Minibinder variants against a Lactobacillales DUF6933 domain-containing protein

Target sequence: MNLIPTKKALPLFSAIPKSQKESPNLERSFYSWHANYFTFNRKKILVLVNDKSFSPIVLADINAKNKKDLNHMIKAGIEEVFSYSNMPPVQIKKYFLKAGRLEISSNYNRSIISINNSMIQHCQFFTEEIDFQTNLQPTIMKFLANTPYRSQTPEYFISTEIVAIELKKLI

Starting binder, 76 residues: MKLKITYEINGETKEKTIEVPDDAKNIKAKTKKGEAEITEPVKFTGKEGIAADPIMIDIDGKKILIAGFNAIIELL

A model of the two together, with the target as the first chain:
């Protein structure tokens, strides 16, 4: 599974190994996540976006003490956001088997970066909904997962619908 | 009472209905441009961009988050 943090966000990913082989694979976009953060009340809120589905993961208060647990937090975030598509839990297990271990890559995509920034702006509109007692933020994630987004085509789509299509393909 | 929200995605009309307590005192809609009380039908027209603009509906502190185009919010 490829994690693609911005230069600014990269220090938060220090506990995750770098990819040994850099090979662009557009068929692997469902197993790639761009990441950036914003700051609110001196706390970093990390936002990840799936390259295929635009599924959001929002993790509040990522810092030097807890970034060692980021691998676990991201996996929990994927389980949460993919659950919004009402697919059998076994399909999420199949996703993790095909995704493999989390690795840092530099396969930047400008369209996905723009969507990540748009999601950050939406989080900043709803900062009162951030619960700083937990890292994972289901309230904002549910909203973002059901928000219409578009990329390079004029049509808008909702990430939960794309996740359902992609998870159904897994054997 | 019920709140009806009508909005568009890709030219398709979508509808959501929210139950509101009959004794609710403060029913508001918040957008990037400001807040309005929902005493008459409220219409929001956003610019098309990467995402639909967010709307927060506040019913006596209970918040409901929606994003869509050409939203009409009315109390039934």
């Amino acid at each position: 599974m490829n994690l693609i943090p911005t230069k600014k966000a990269l220090p938060l990913f220090s506990a995750i190994p770098k990819s040994q082989k850099e090979s662009p694979n557009l068929e692997r976009s469902f197993y790639s996540w761009h990441a950036n953060y914003f700051t609110f009340n001196r706390k970093k809120i990390l936002v990840l976006v799936n390259d295929k589905s635009f599924s959001p993961i929002v993790l509040a208060d990522i810092n030097a003490k807890n970034k060692k647990d980021l691998n676990h937090m991201i996996k929990a975030g994927i389980e949460e956001v993919f659950s919004y598509s009402n697919m059998p839990p076994v399909q999420i297990k199949k996703y993790f088997l095909k995704a493999g271990r989390l690795e840092i890559s530099s396969n930047y995509n400008r369209s996905i970066i723009s969507i990540n920034n748009s999601m950050i702006q939406h989080c900043q509109f709803f900062t009162e909904e951030i619960d700083f007692q937990t890292n994972l933020q289901p309230t904002i994630m549910k909203f973002l997962a059901n928000t219409p987004y578009r990329s390079q085509t004029p049509e808008y789509f909702i990430s939960t619908e794309i996740v359902a299509i992609e998870l159904k393909k897994l054997i | 009472m019920k709140l009806k929200i009508t909005y568009e995605i890709n030219g398709e009309t979508k509808e959501k209905t929210i139950e509101v307590p009959d004794d609710a005192k403060n029913i508001k809609a918040k957008t990037k441009k400001g807040e309005a009380e929902i005493t008459e039908p409220v219409k929001f027209t956003g610019k098309e961009g990467i995402a639909a603009d967010p709307i927060m509906i506040d019913i006596d502190g209970k918040k409901i988050l929606i994003a869509g185009f050409n939203a009409i919010i009315e109390l039934l």

All structures and effects on binding here came from a structure prediction model and are presumably reasonable guesses, not measurements.

Variant 1. A51M was made in the starting design, the first incumbent, where loop residue A51 rested against target Y149. On the matter of A51M, predicted binding was essentially unaffected. The methionine kept Y149 and reached target S118, M119, H122 and T147, while binder K63 gained a salt bridge to target E128. There was apparently room for a longer side chain, but filling it brought no clear benefit, and A51 stayed.

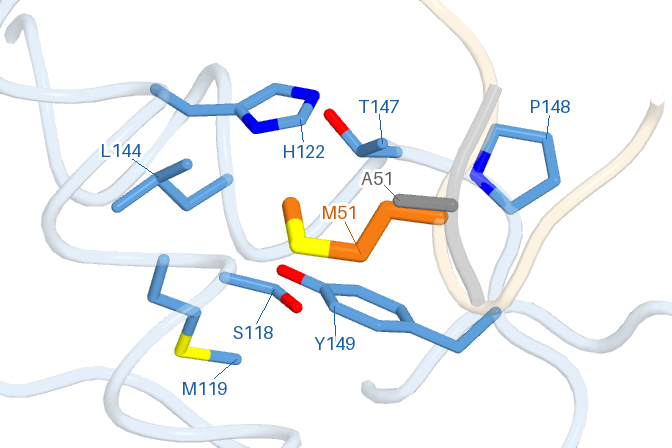
A51M near target S118, M119, H122, T147 and Y149, with the old side chain in gray, the new one in orange and target residues in blue. Each close-up shows one of several predicted models, with close polar atoms joined by dashes; the discussion ignores those that don't recur across predictions.

Variant 2. I66W replaced a strand 7 residue that only grazed target F143. The I66W variant showed greatly improved predicted binding and became the incumbent. The tryptophan itself only brushed target F126 and F143, but binder I50, M56 and L65 gained contacts with target S118, E129 and T139, respectively. Binder K30 lost target F125, and binder A52 lost its packing and backbone hydrogen bond with target P148. The benefit was probably indirect, with the large ring adjusting how the binder's sheet sat on the target.

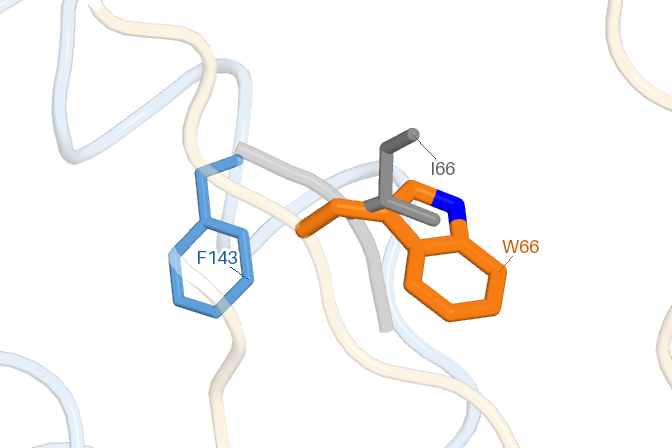
I66W beside target F143.

Variant 3. N10L altered a loop asparagine that lay against target E155 and Y156 and hydrogen-bonded to the Y156 backbone. Note: N10L was expected to weaken the complex severely. Leucine kept only the Y156 packing. Binder K30 picked up target F125 and E128, but I50 lost target S114 and S118, and M56 lost target E129. Leucine is close to asparagine in size but has no amide, so the missing hydrogen bond was a likely cause. N10 stayed.

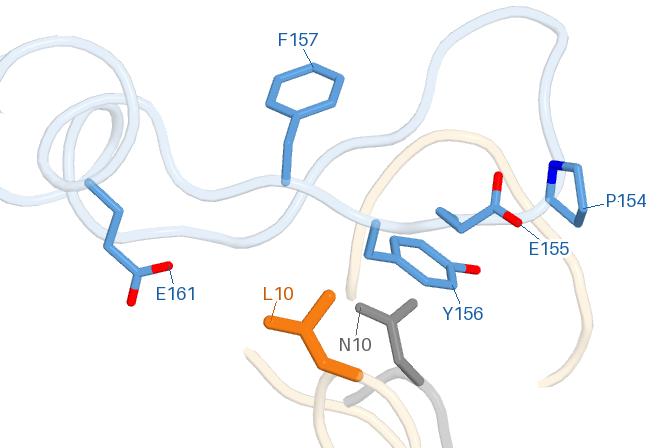
N10L near target P154, E155, Y156 and F157.

Variant 4. T31S, K32P and A52P were introduced together. Binder T31, in strand 3, skimmed target F125, loop residue K32 lay against the same ring, and the A52 backbone hydrogen-bonded to target H122. What was modeled here was the triple mutation, and it appeared to enhance binding, so all three were carried into the new incumbent. S31 and P32 made the same contacts as their predecessors, while P52 kept the hydrogen bond and added packing against target T147 and P148. The prolines may have stiffened their loops in a suitable shape, though no single mutation could be credited.

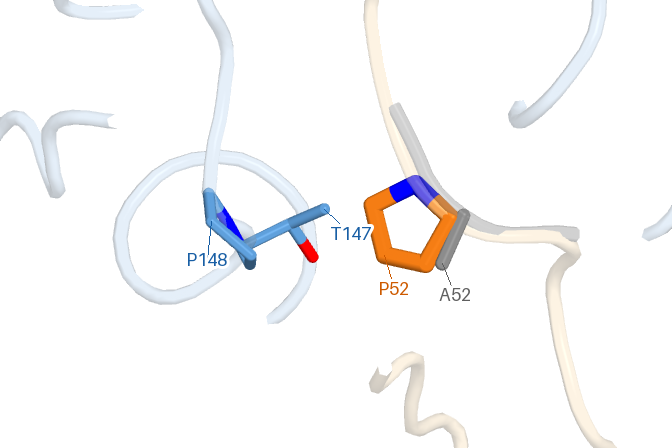
A52P beside target T147 and P148.

Variant 5. G49A added a methyl group to a loop glycine whose backbone hydrogen-bonded to target R150 and Y156. Modeling suggested that, upon G49A, the binder lost much of its affinity. The alanine held no consistent contact with the target, and binder M56 and K63 lost their packing against target E129. Glycine permits backbone angles that are costly for other residues, and the loop probably needed that freedom to make its hydrogen bonds. G49 was retained.

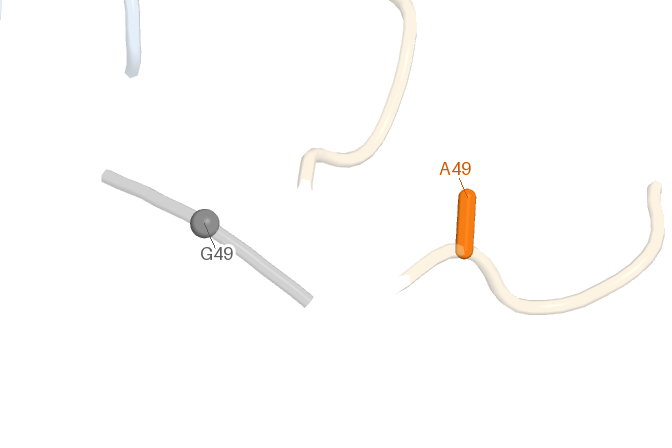
G49A with the old binder superimposed on the new pose, where no target residue is near enough to be drawn.

Variant 6. P54V changed a loop proline nestled against target H122, F125 and F126. On the matter of P54V, predicted binding suffered badly. Valine kept those aromatic partners and added target F143, while binder M56 lost target E129. The contacts did not readily explain so large a drop; a side chain branched next to the backbone may have suited the loop's shape poorly. The incumbent stood.

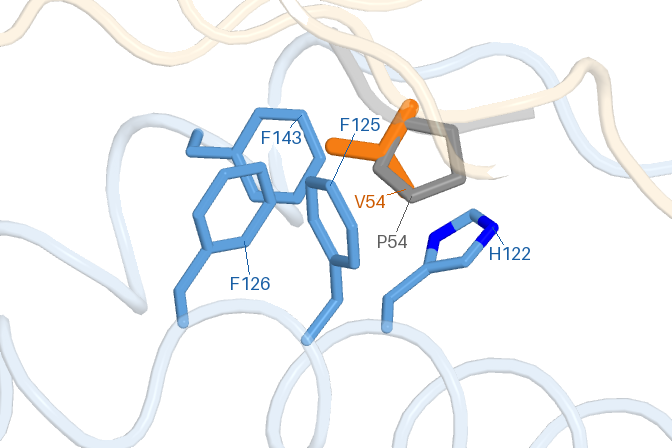
P54V among target H122, F125, F126 and F143.

Variant 7. P52D, L65F and W66K were combined. Binder P52 touched target T147 and P148 and hydrogen-bonded to H122 through its backbone. In strand 7, L65 lay among target F126, E129, T139, I140 and F143, and W66 brushed F126 and F143. This variant showed sharply reduced predicted binding and was dropped. The model could not place it reliably on the target, so no new contacts could be read. Replacing two nonpolar residues with charges, crowding position 65, or both might have been responsible.

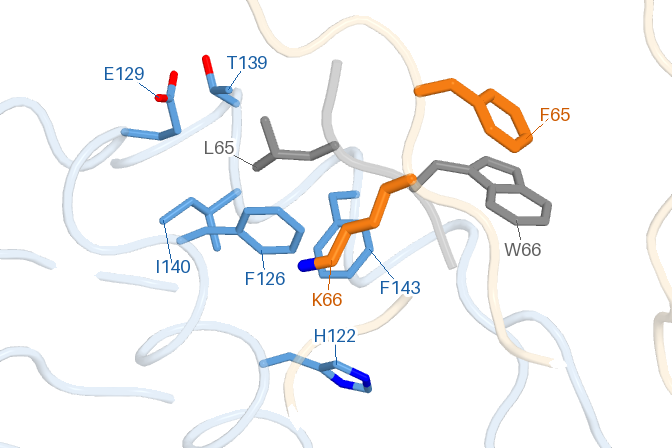
L65F and W66K, with the variant superimposed on the earlier design's pose, near target F126, E129, T139, I140 and F143.

Variant 8. I50D, L65Y and F69L came next. Binder loop residue I50 sat against target S114, I115 and S118 and shared a backbone hydrogen bond with R150. L65 occupied the patch around target F126 and F143, and loop residue F69 leaned on target Y156. Note: these mutations were expected to weaken the complex greatly, and none was kept. D50 retained the backbone bond but traded its packing for a hydrogen bond to target S114. Y65 gained target F125 and a hydrogen bond to E129 but lost T139 and I140, while L69 still touched Y156. New polar contacts apparently failed to repay lost nonpolar packing, although the mutations were not separated.

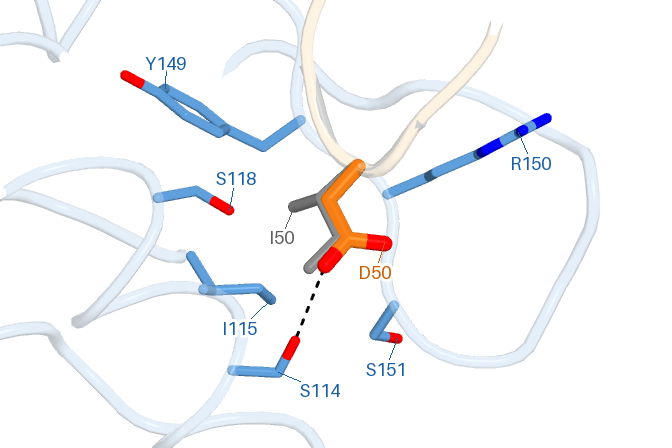
I50D near target S114, I115, S118 and R150.

Variant 9. A51W, P52V and P54K all fell in one binder loop, where A51 touched target Y149, P52 engaged H122, T147 and P148, and P54 met H122, F125 and F126. What was modeled was this rewritten loop, and it appeared to impair binding severely. W51 found no stable partner, V52 only grazed P148, and K54 stayed against the same rings. Binder G49 lost its hydrogen bond to target R150, and I50 lost target S114 and I115. Added bulk and the removal of both prolines may have distorted the loop, but no one mutation could be blamed. The incumbent was kept.

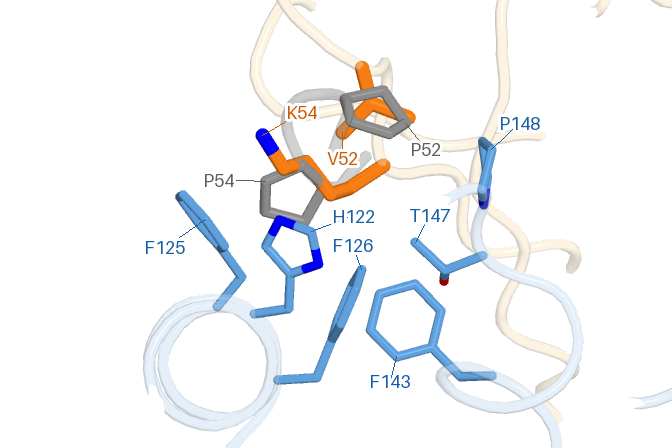
P54K and P52V near target H122, F125, F126, T147 and P148.

Variant 10. I9A shortened a strand 1 residue that rested on target P148 and I158. Modeling suggested that, upon I9A, the binder retained its affinity. Alanine made no lasting contact with the target, which implied that the isoleucine's packing contributed little. With no gain, I9 stayed.

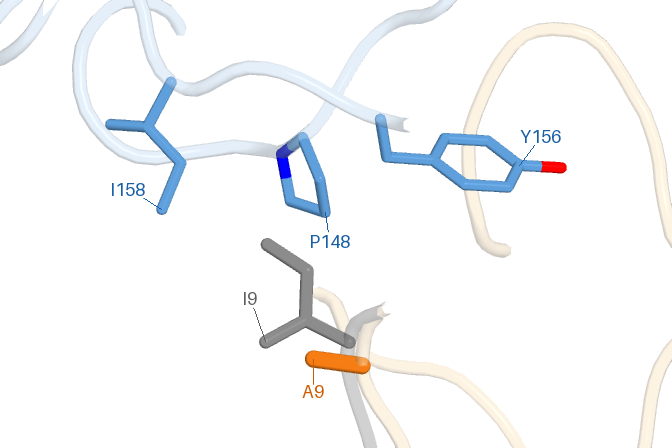
I9A near target P148, Y156 and I158.

Variant 11. I9E put a charge in place of the same isoleucine, next to target P148 and I158. On the matter of I9E, predicted binding was about the same. Glutamate only skimmed those residues, consistent with a peripheral position where a charge could remain in water. The incumbent was unchanged.

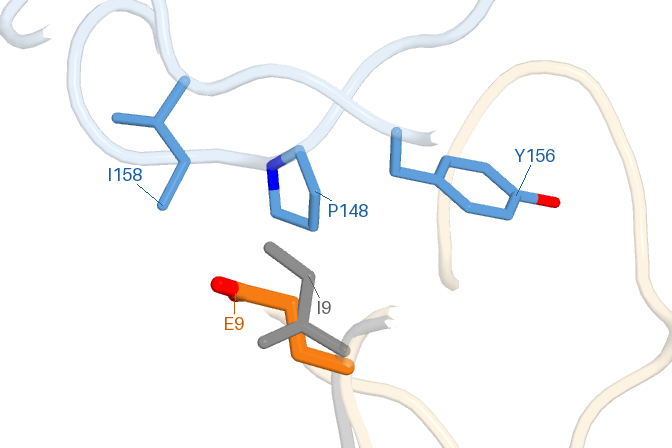
I9E near target P148, Y156 and I158.

Variant 12. L65M exchanged the strand 7 leucine that contacted target F126, E129, T139, I140 and F143. The L65M variant showed essentially unchanged predicted binding and was not adopted. Methionine kept all those partners, although binder K63 lost its salt bridge to target E129. A flexible nonpolar chain of similar volume seemed to fill the patch equally well.

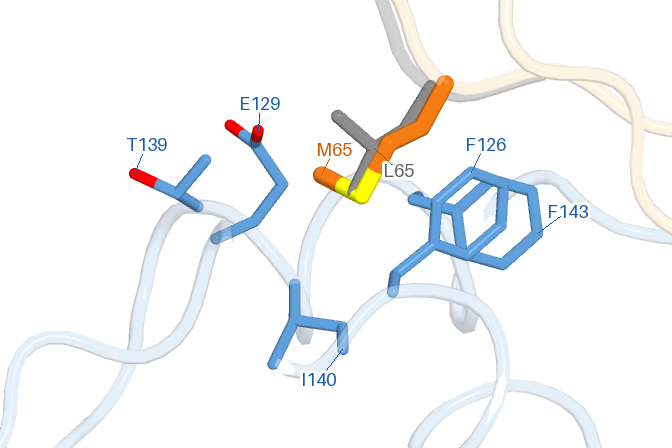
L65M among target F126, E129, T139, I140 and F143.

Variant 13. M56L altered a strand 6 residue lying against target F126 and E129. Note: M56L was expected to leave the complex about as stable as before. Leucine kept F126 but no longer reached E129, suggesting that this contact, also lost in several weaker variants, mattered little alone. M56 stayed.

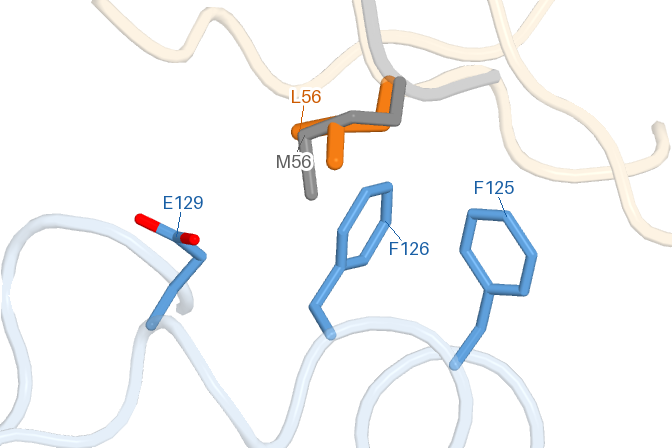
M56L near target F125, F126 and E129.

Variant 14. P32M, L65Y and A67N were made together. Binder P32 touched target F125, L65 filled the patch between target F126 and I140, and loop residue A67 lay against target F143. What was modeled was this combination, and it appeared to impair binding heavily, so it was discarded. M32 kept F125, N67 added a hydrogen bond to target T147, and Y65 again gained F125 and a hydrogen bond to E129 while losing T139 and I140. Binder P52 lost target H122 and T147, and M56 lost target F126. Every variant with an aromatic residue at position 65 had fared poorly, which hinted at crowding, but each also carried other mutations.

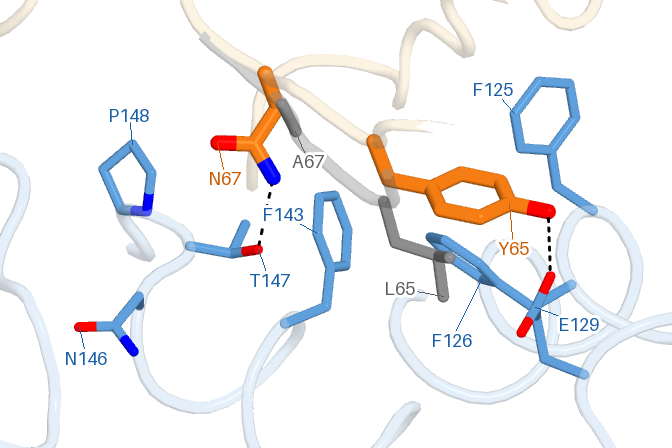
L65Y and A67N near target F125, F126, E129, F143 and T147.

Variant 15. E48K reversed the charge of a loop residue that only lightly touched target R150 and Y156. Modeling suggested that, upon E48K, the binder kept roughly the same affinity. Lysine made the same marginal contacts. The starting design's salt bridge from E48 to R150 was already absent in the incumbent, which probably explained the tolerance. E48 was retained.

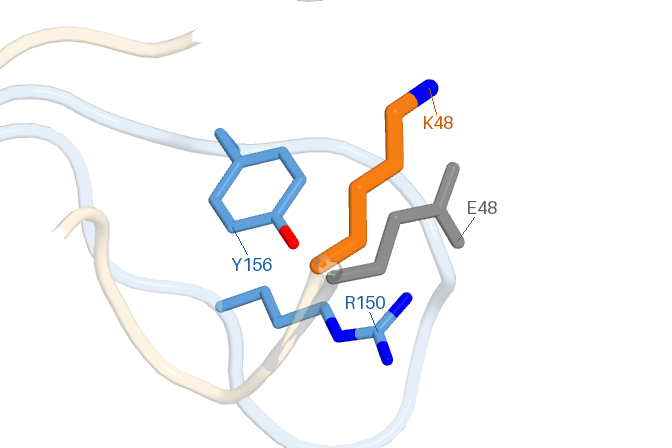
E48K near target R150 and Y156.

Variant 16. K30M removed the charge from a strand 3 residue at the fringe of target F125. On the matter of K30M, predicted binding was largely unaffected. Methionine also only grazed the ring, presumably too distant for its nonpolar character to help. K30 stayed.

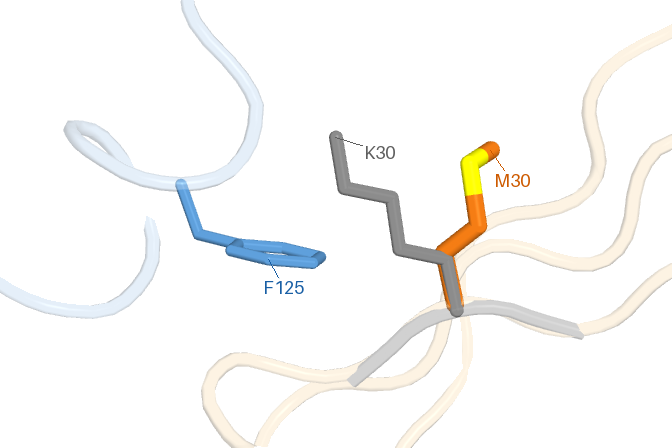
K30M beside target F125.

Variant 17. P54A trimmed the loop proline that met target H122, F125 and F126. The P54A variant showed little change in predicted binding and did not displace the incumbent. Alanine kept F125 and F126 but lost H122, and binder M56 lost target E129. Set against P54V, this suggested that the position needed a compact side chain more than the proline ring itself.

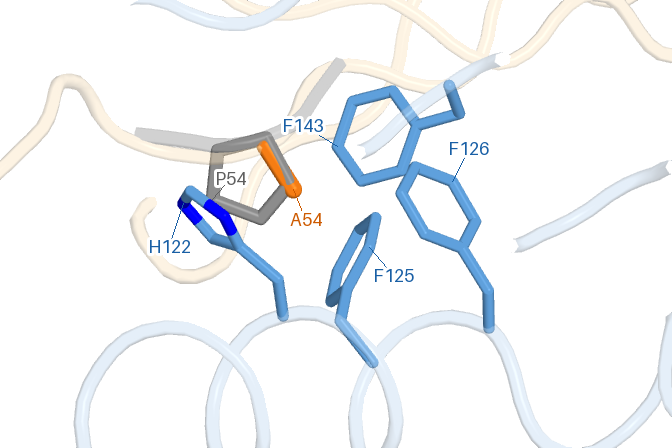
P54A among target H122, F125, F126 and F143.

The best design was variant 4, carrying T31S, K32P, A52P and I66W. It was predicted to bind far better than the start, with a confidently modeled interface.

Final sequence: MKLKITYEINGETKEKTIEVPDDAKNIKAKSPKGEAEITEPVKFTGKEGIAPDPIMIDIDGKKILWAGFNAIIELL

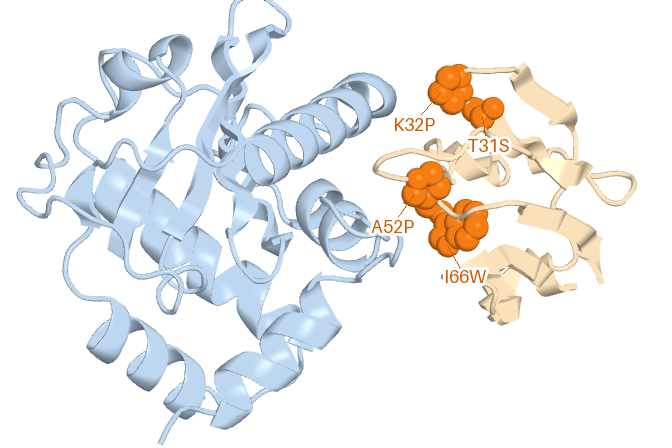
The final complex, with the target in pale blue, the binder in pale orange and side chains that differ from the start as orange spheres.

Against this target, the predictions favored a binder that covered the helical aromatic patch of F125, F126 and F143 with nonpolar side chains and hydrogen-bonded to the loop holding R150 and Y156. On the patch, they favored compact proline or alanine at binder position 54 and leucine or methionine at 56 and 65, backed by tryptophan at 66. At the target loop, they favored the N10 amide and a glycine at 49. I50, A67 and F69 supplied further packing but were never varied alone, and the prolines at 32 and 52 were favored only as a set with S31. Binder positions 9, 30 and 48 tolerated the changes tried, and 51 accepted methionine without gain.

The predictions argued against leucine at 10, a side chain at 49 and valine at 54. Less certainly, because the evidence came from combined mutations, they disfavored aromatic rings at 51 and 65, charges at 50, 52, 54 and 66, and giving up nonpolar packing for new hydrogen bonds.